Substitutions in a nanobody directed at gamma-glutamylcyclotransferase

The target is a gamma-glutamylcyclotransferase from Comamonadaceae, possibly a single domain of it: MPEGLQRYVFVYGTLRRSGRNDINRLEPTPQFIGMGAVRGRLYHIDWYPGLTLGSDEAVDVVGEVYAIEPALEALLDGYEGIESGLDSEYFKRDLEIDVDGRAYPCLVYEANPAFVRGKTLIGHGDWILFSSGANSIS

The starting binder is a nanobody of 116 residues: EVQLVESGGGQVETGGSLRLSCQASGSISNIYGMAWFRQRPGKEREFVATIYNYSSLKTYGSSVKGRFTISRDNAKSTVYLQMNSLKPEDTAVYYCYALKDHGNSWGQGTQVTVSS

Predicted starting complex, target first:
Amino acid sequence: MPEGLQRYVFVYGTLRRSGRNDINRLEPTPQFIGMGAVRGRLYHIDWYPGLTLGSDEAVDVVGEVYAIEPALEALLDGYEGIESGLDSEYFKRDLEIDVDGRAYPCLVYEANPAFVRGKTLIGHGDWILFSSGANSIS
Amino acid sequence: EVQLVESGGGQVETGGSLRLSCQASGSISNIYGMAWFRQRPGKEREFVATIYNYSSLKTYGSSVKGRFTISRDNAKSTVYLQMNSLKPEDTAVYYCYALKDHGNSWGQGTQVTVSS
């Protein structure tokens, strides 16, 4: 990484505000930038989701963009089980994400396709909407 | 204690337009966003559109994208769903839903009927 480059992360699952592992409870404290979306597929894996990228059958997967310090990125890598090779549950990706008309170069944790096989798609693309009971009421 | 009241439903011919309103009242300070869902006859409740507070982000279900527009009037605590180019398949009960930190609120629903 270039020295002094600001790091941003896009979180779409349990790390979102009010999520099970809300990123705002972690240290060093992140700075909320805003909301954005990524084209892809959002899967209900278990108590947590997984995003796969690409244009095929893609929806707007909703998330939050935060500015983070390197120590927080290291903590997040541990949470997501980042490993070299094909056995990682998640892979690190870099994507530009629009937040209110401005593009941010964001880290995204993309689910390994092997871990989403047979899992249910969340067709509206919003984990907080899904997990807060909108679908369980119906 | 959020209360949501939908209005604007009714009967319209294919190709017509309707505008639904959802007015929120009560403890609204913790609402992140508002969504529309619908339940078509014999179907499960399905996503229509979402609008997020303090963001320009809006999302739409694939079957309504390009025809429906969600919008908000913060002064009135009201969210709207403009429905254009209506089809018989849009016949459903439309529900407003408030996304909150804890607890969730649904409106009672408003019927939309699109005749051939």

Numbering runs sequentially along each chain, without an antibody scheme. In the starting model, the binder's CDR2 loop covers target M35, G36 and V62 and forms hydrogen bonds to target D100 and D126. CDR3 and several framework aromatics lie against the largely helical target stretch from I128 to I137, while Y32 of CDR1 meets target R17 and S18.

Every structure and binding outcome here is a prediction, with no measurement behind it. Each design is built on the best one so far, the incumbent, and compared with it.

When the CDR2 substitutions T50Y and Y54W are applied, binding is predicted to weaken sharply. Originally, T50 only grazes target L129, and Y54 only grazes target D100. With both enlarged, the binder cannot be placed reliably, so there are no new contacts to examine. The starting design remains the incumbent.

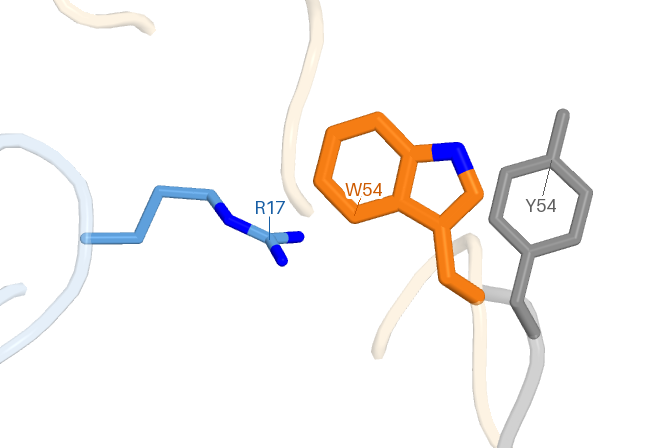
Y54W is shown with target R17, with the old side chain in gray, the new one in orange and the target in blue. In every panel, a dashed line is a polar contact in that particular model; the text goes by what most predictions agree on, which may be fewer bonds.

Next to the incumbent, the variant with Y32E and Y54R is predicted to bind about equally well. Y32 rests against target R17 and hydrogen-bonds to target S18, whereas E32 only brushes R17. R54 brings a positive charge near that same arginine. Both changes look unfavorable, so the contacts do not explain the even result. Neither is kept.

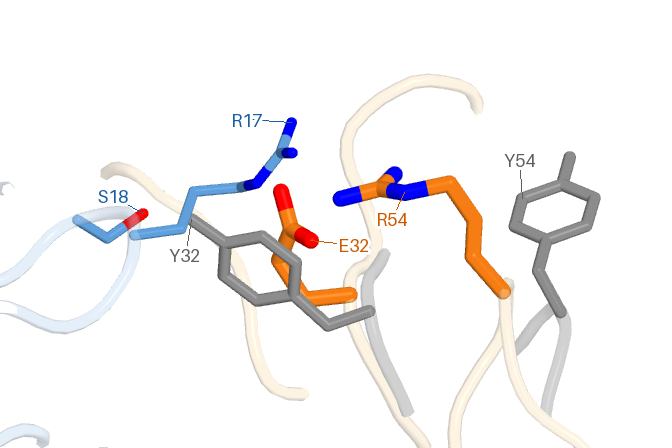
Y32E and Y54R are shown with target R17 and S18.

If S56T in CDR2 and Y97V in CDR3 are introduced, binding is expected to improve. T56 keeps the serine's backbone and side-chain hydrogen bonds to target D100, as threonine also offers a hydroxyl to the carboxylate. V97 gives up the tyrosine's packing against target L129 and A134 and its hydrogen bond to target S132. Elsewhere, binder Y32 gains contact with target I128, while binder F37 and F47 lose target A134 and L129, respectively.

A smaller residue at 97 may let the binder settle differently against the helix, but neither substitution is tested alone. Both pass into the new incumbent.

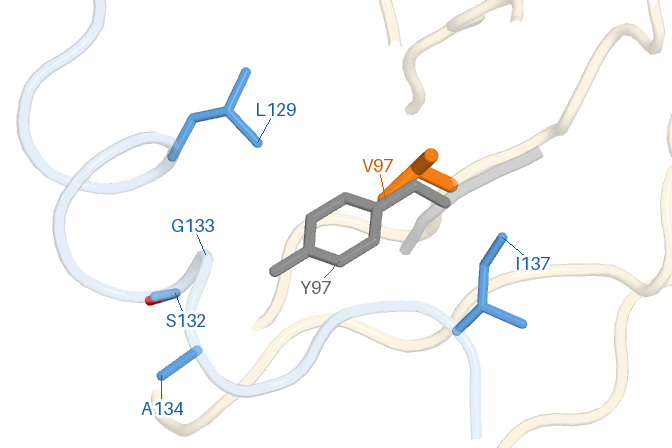
Y97V is shown with target L129, S132, G133, A134 and I137.

With T56Y included, the binder is predicted to underperform the incumbent. Y56 keeps the backbone hydrogen bond to target D100 and lies against that residue, but the side-chain bond is gone, probably because the tyrosine hydroxyl sits too far out. New contacts from binder Y32 to the backbone of target L129, and from binder Y54 to target F32 and M35, do not compensate. T56 stays.

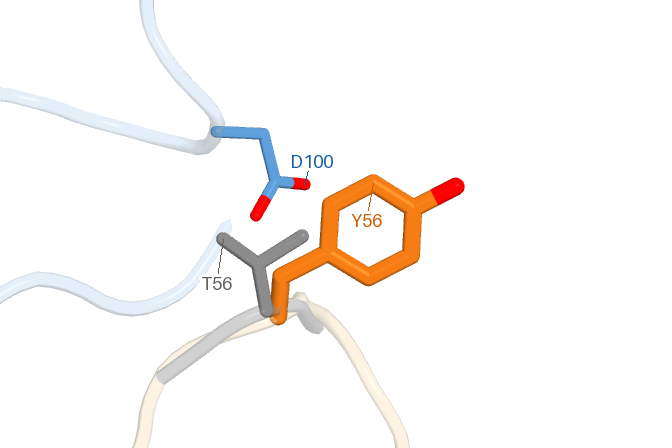
T56Y is shown beside target D100.

When T56R and K58T are applied, modelled binding weakens. R56 retains only the backbone hydrogen bond to target D100, although binder Y54 gains contact with target F32. CDR2 position 58 makes no lasting contact in either form. Arginine might seem a natural partner for aspartate, but no salt bridge appears, and the lost hydroxyl bond is again the likely cost. The pair is dropped.

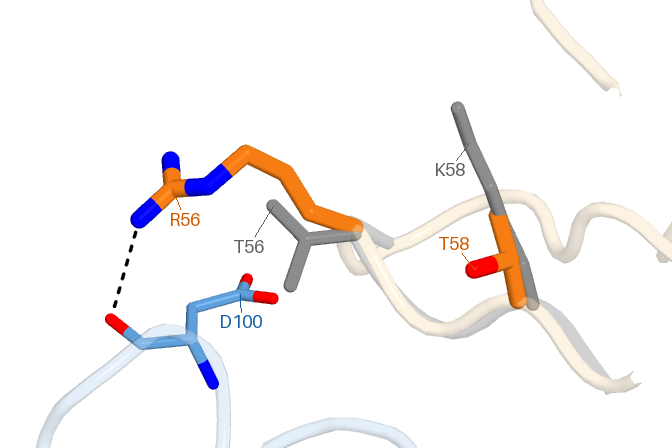
T56R and K58T are shown with target D100.

Next to the incumbent, the L57G variant is predicted to bind far worse. L57 in CDR2 covers target M35, G36 and V62, a nonpolar patch on the strands. Glycine has no side chain to fill that space and also loosens the backbone, which may be why no dependable binding arrangement emerges. L57 is retained.

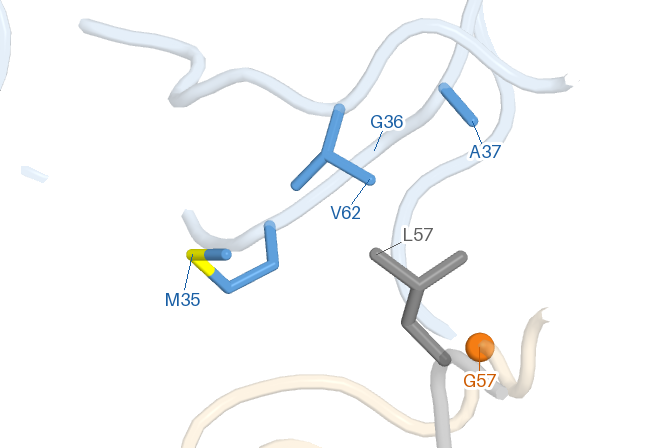
L57G is shown with target M35, G36, A37 and V62.

If Y54W is introduced alone, binding is expected to weaken greatly. Where Y54 skims target D100, W54 settles on target M35, G36 and V62, and the whole binder shifts. Binder Y32 trades target I128 for R16 and M35, and binder F47 regains target L129. However, binder Y52 loses target M35, and binder T56 loses its backbone bond to target D100. The tryptophan seems to compete for a patch that its neighbors already serve, and it is not kept.

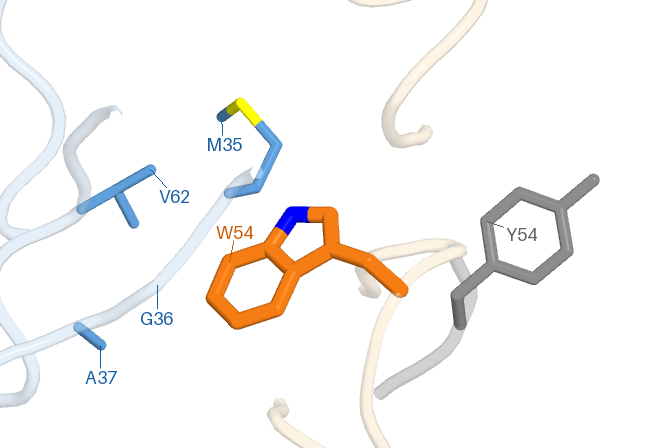
Y54W is shown with target M35, G36, A37 and V62.

With L57Q included, the binder is predicted to fall far behind the incumbent. The leucine's packing against target M35, G36 and V62 gives way to a complex too uncertain to interpret. Glutamine is roughly as large as leucine but ends in a polar amide, which suggests that the patch needs nonpolar character as well as bulk. The incumbent stands.

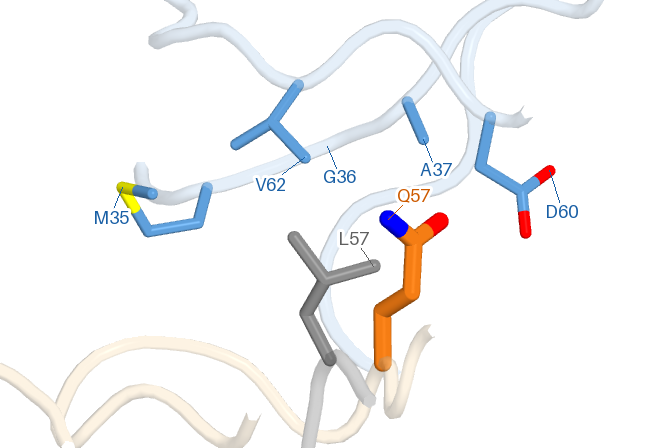
L57Q is shown with target M35, G36, A37, D60 and V62.

When D101S and G103S are applied in CDR3, predicted binding stays about the same. S101 keeps a hydrogen bond to target S18 but loses the aspartate's packing there and its salt bridge to target R17. Position 103 still only skims target S132, to which binder N104 gains a hydrogen bond. The salt bridge appears dispensable, or its loss is offset. Neither substitution is carried forward.

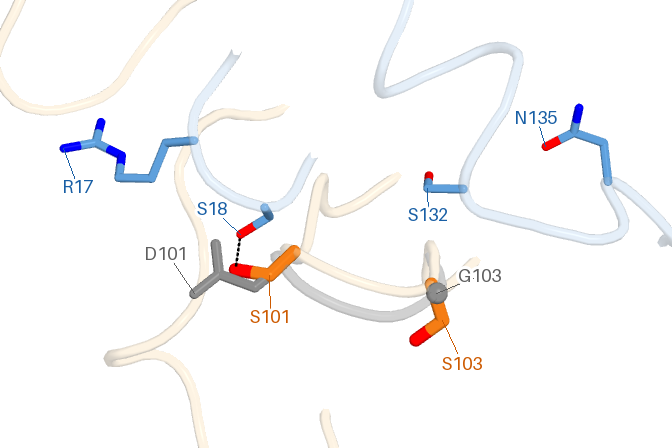
D101S and G103S are shown with target R17, S18, S132 and N135.

Next to the incumbent, the G103E variant is expected to bind about as well. G103 lightly touches target S132 and N135, and E103 just reaches S132. Hydrogen bonds appear from binder Y32 to the backbone of target L129 and from binder N104 to target S132, without evident benefit. Position 103 probably lies at the rim, where a charge can remain in water. The incumbent is unchanged.

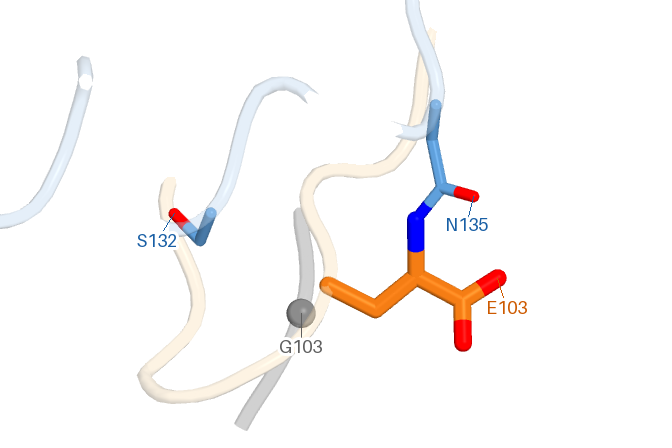
G103E is shown with target S132 and N135.

If Y52N in CDR2 and L99W in CDR3 are introduced, computed binding weakens severely. In the incumbent, Y52 lays its ring against target M35 and V62 and hydrogen-bonds to target D126, while L99 meets target L129. The variant has no trustworthy placement. Asparagine may be too short to do both of the tyrosine's jobs, or tryptophan may crowd the helix. Both are discarded.

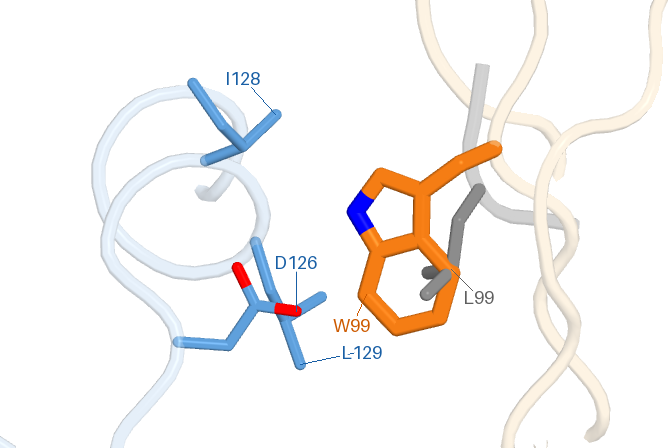
L99W is shown with target D126, I128 and L129.

With S55I and L99I included, the binder is predicted to trail the incumbent. In CDR2, I55 extends the serine's contact with target M35 to G36, and I99 still rests on target L129. Binder Y32 swaps target I128 for M35, binder L57 reaches target D60, and binder D101 adds a backbone bond to target S18. Binder T56, however, loses its hydrogen bonds to target D100, which plausibly outweighs the gains. The pair is not adopted.

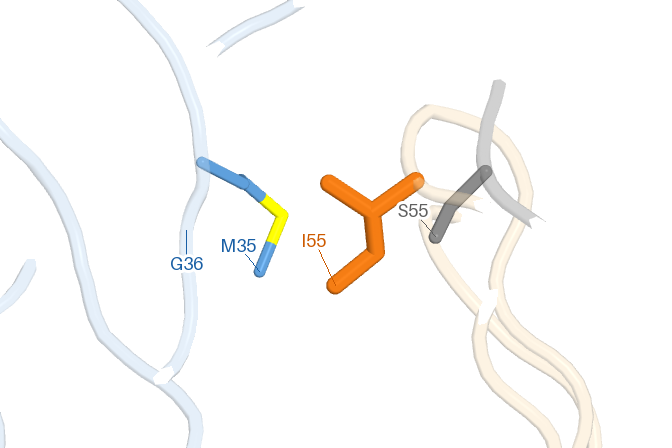
S55I is shown with target M35 and G36.

When L99I is applied alone, binding is predicted to strengthen. Leucine and isoleucine both lie against target L129, so the contacts do not explain the gain, though branching nearer the backbone may fit the helix more closely. The result also points to S55I as the liability in the previous design. I99 joins T56 and V97 in the incumbent.

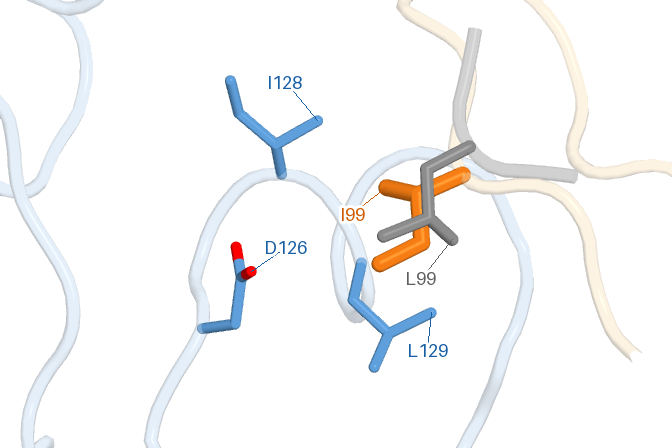
L99I is shown with target D126, I128 and L129.

Next to this incumbent, the variant with S55R and L57I is predicted to bind much worse. S55 and L57 both contact target M35, with L57 also covering target G36 and V62, and once they are replaced the binder finds no convincing position. A long, charged arginine may not fit at 55, or isoleucine may be the wrong shape at 57. The effects cannot be separated, and neither is kept.

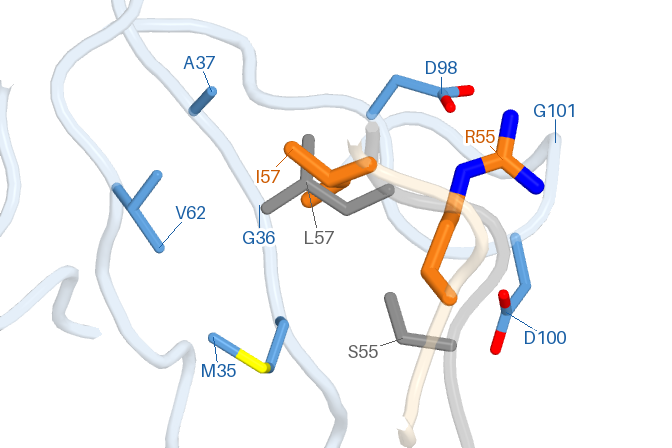
L57I and S55R are shown with target M35, G36, V62 and D100.

If Y54E and S55D are introduced, binding is expected to drop steeply. E54 presses a negative charge against target D100, and D55 loses the serine's contact with target M35. Hydrogen bonds also disappear between the binder's T56 backbone and target D100, between binder D101 and target S18, and between the backbones of binder N104 and target S132. Charge repulsion at CDR2 may unsettle the interface as far away as CDR3. The incumbent holds.

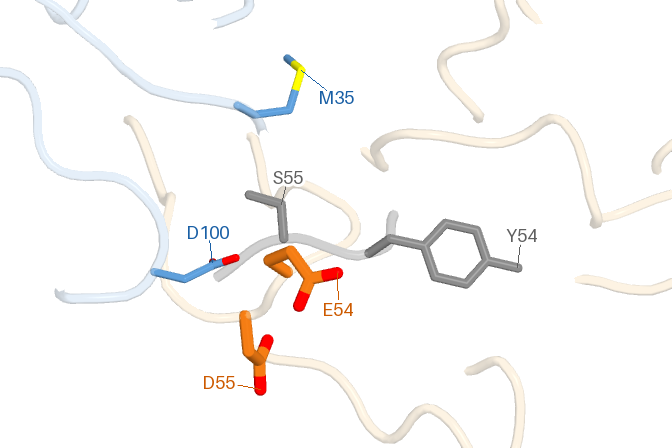
Y54E and S55D are shown with target M35 and D100.

With Y54G and D101T included, the binder is predicted to outbind the incumbent. G54, like the tyrosine, hardly touches target D100. T101 loses the aspartate's hydrogen bond to target S18 but still lies against it, adding packing with target I128 and a backbone hydrogen bond to target S132. Binder Y32 gains a bond to the backbone of target R17.

Threonine's methyl group may suit the nonpolar target I128, and glycine may ease the CDR2 turn, but the credit cannot be divided. Both enter the incumbent.

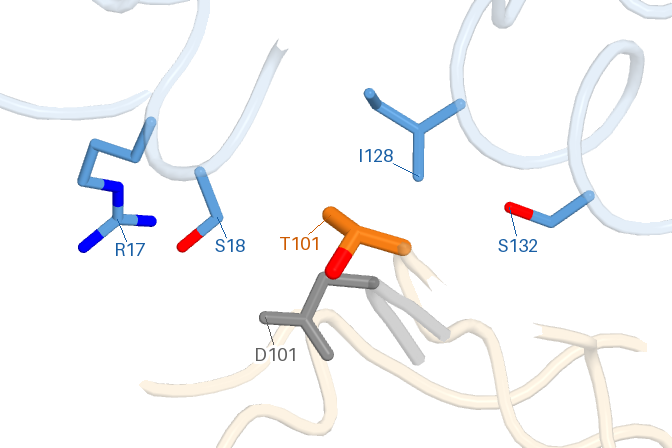
D101T is shown with target R17, S18, I128 and S132.

When Y52H and G103R are applied, modelled binding weakens drastically. Y52 lies against target M35, V62 and D126 and hydrogen-bonds to D126, while G103 only grazes target S132. The variant's placement is too uncertain to yield contacts. Because position 103 tolerates serine and glutamate, the lost tyrosine is the likelier cause, although arginine could contribute. Both substitutions are dropped.

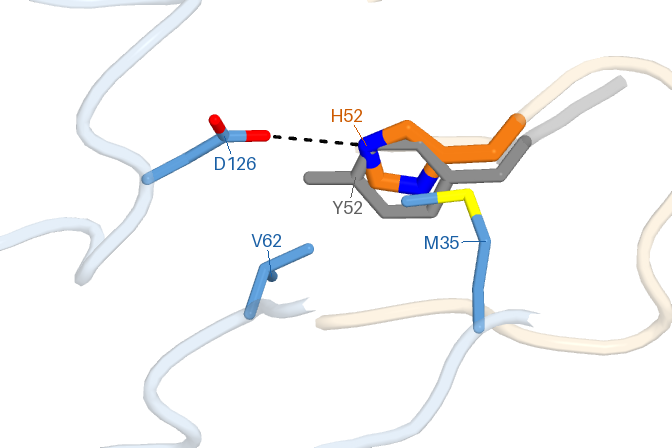
Y52H is shown with target M35, V62 and D126.

Next to the incumbent, the S55V variant is predicted to bind far worse. Valine touches target M35 just as serine does, so the contacts offer no explanation. Together with S55I, the result suggests that this part of CDR2 poorly accommodates a branched, nonpolar side chain. S55 stays.

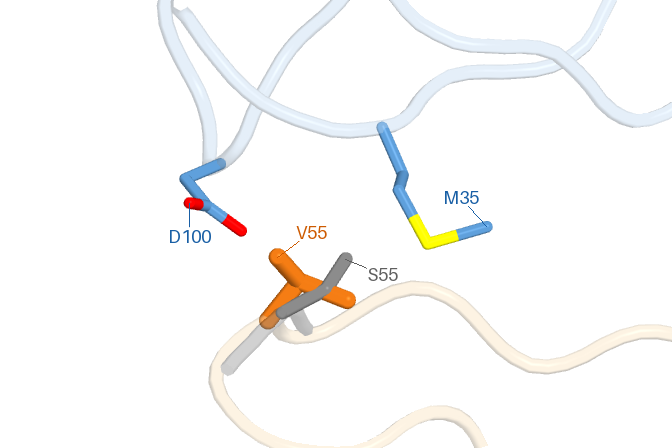
S55V is shown with target M35 and D100.

The best design overall carries Y54G, S56T, Y97V, L99I and D101T, and is predicted to bind far better than the starting nanobody, with a confidently modelled interface. Its sequence is: EVQLVESGGGQVETGGSLRLSCQASGSISNIYGMAWFRQRPGKEREFVATIYNGSTLKTYGSSVKGRFTISRDNAKSTVYLQMNSLKPEDTAVYYCVAIKTHGNSWGQGTQVTVSS

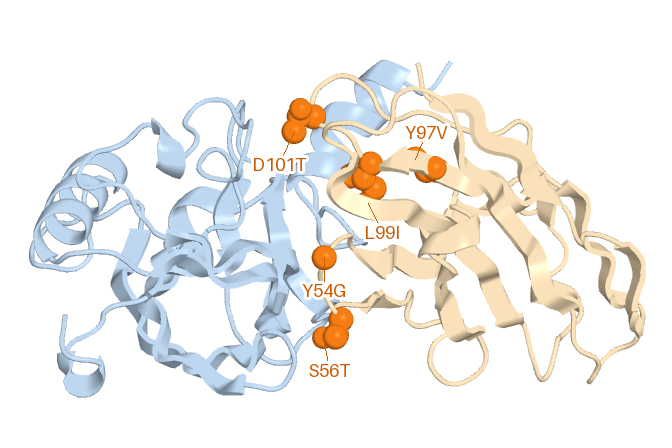
The final complex is shown with the target in pale blue, the binder in pale orange and the side chains that differ from the start as orange spheres.

Against this target, the predictions favor a CDR2 that covers the nonpolar patch at target M35, G36 and V62 while offering hydroxyls to the nearby aspartates. On the binder, that means leucine at 57, tyrosine at 52 to span the patch and target D126, a small serine at 55, and a short hydroxyl-bearing residue such as threonine at 56 for target D100. Along the target helix at I128 and L129, they favor compact CDR3 side chains: isoleucine at 99 and, on the evidence of paired substitutions only, valine at 97 and threonine at 101. Glycine at binder position 54 has the same qualified support. Binder Y32 links target R17, E64 and I128, and framework F37, F47 and W106 add packing, though these framework positions are untested.

The predictions disfavor tryptophan at binder position 54, acidic residues at 54 and 55 together near target D100, branched or bulky residues at 55, long side chains at 56, and glycine or a polar amide at 57. Added contacts tend to count for little when they come at the expense of the hydrogen bonds between CDR2 and target D100.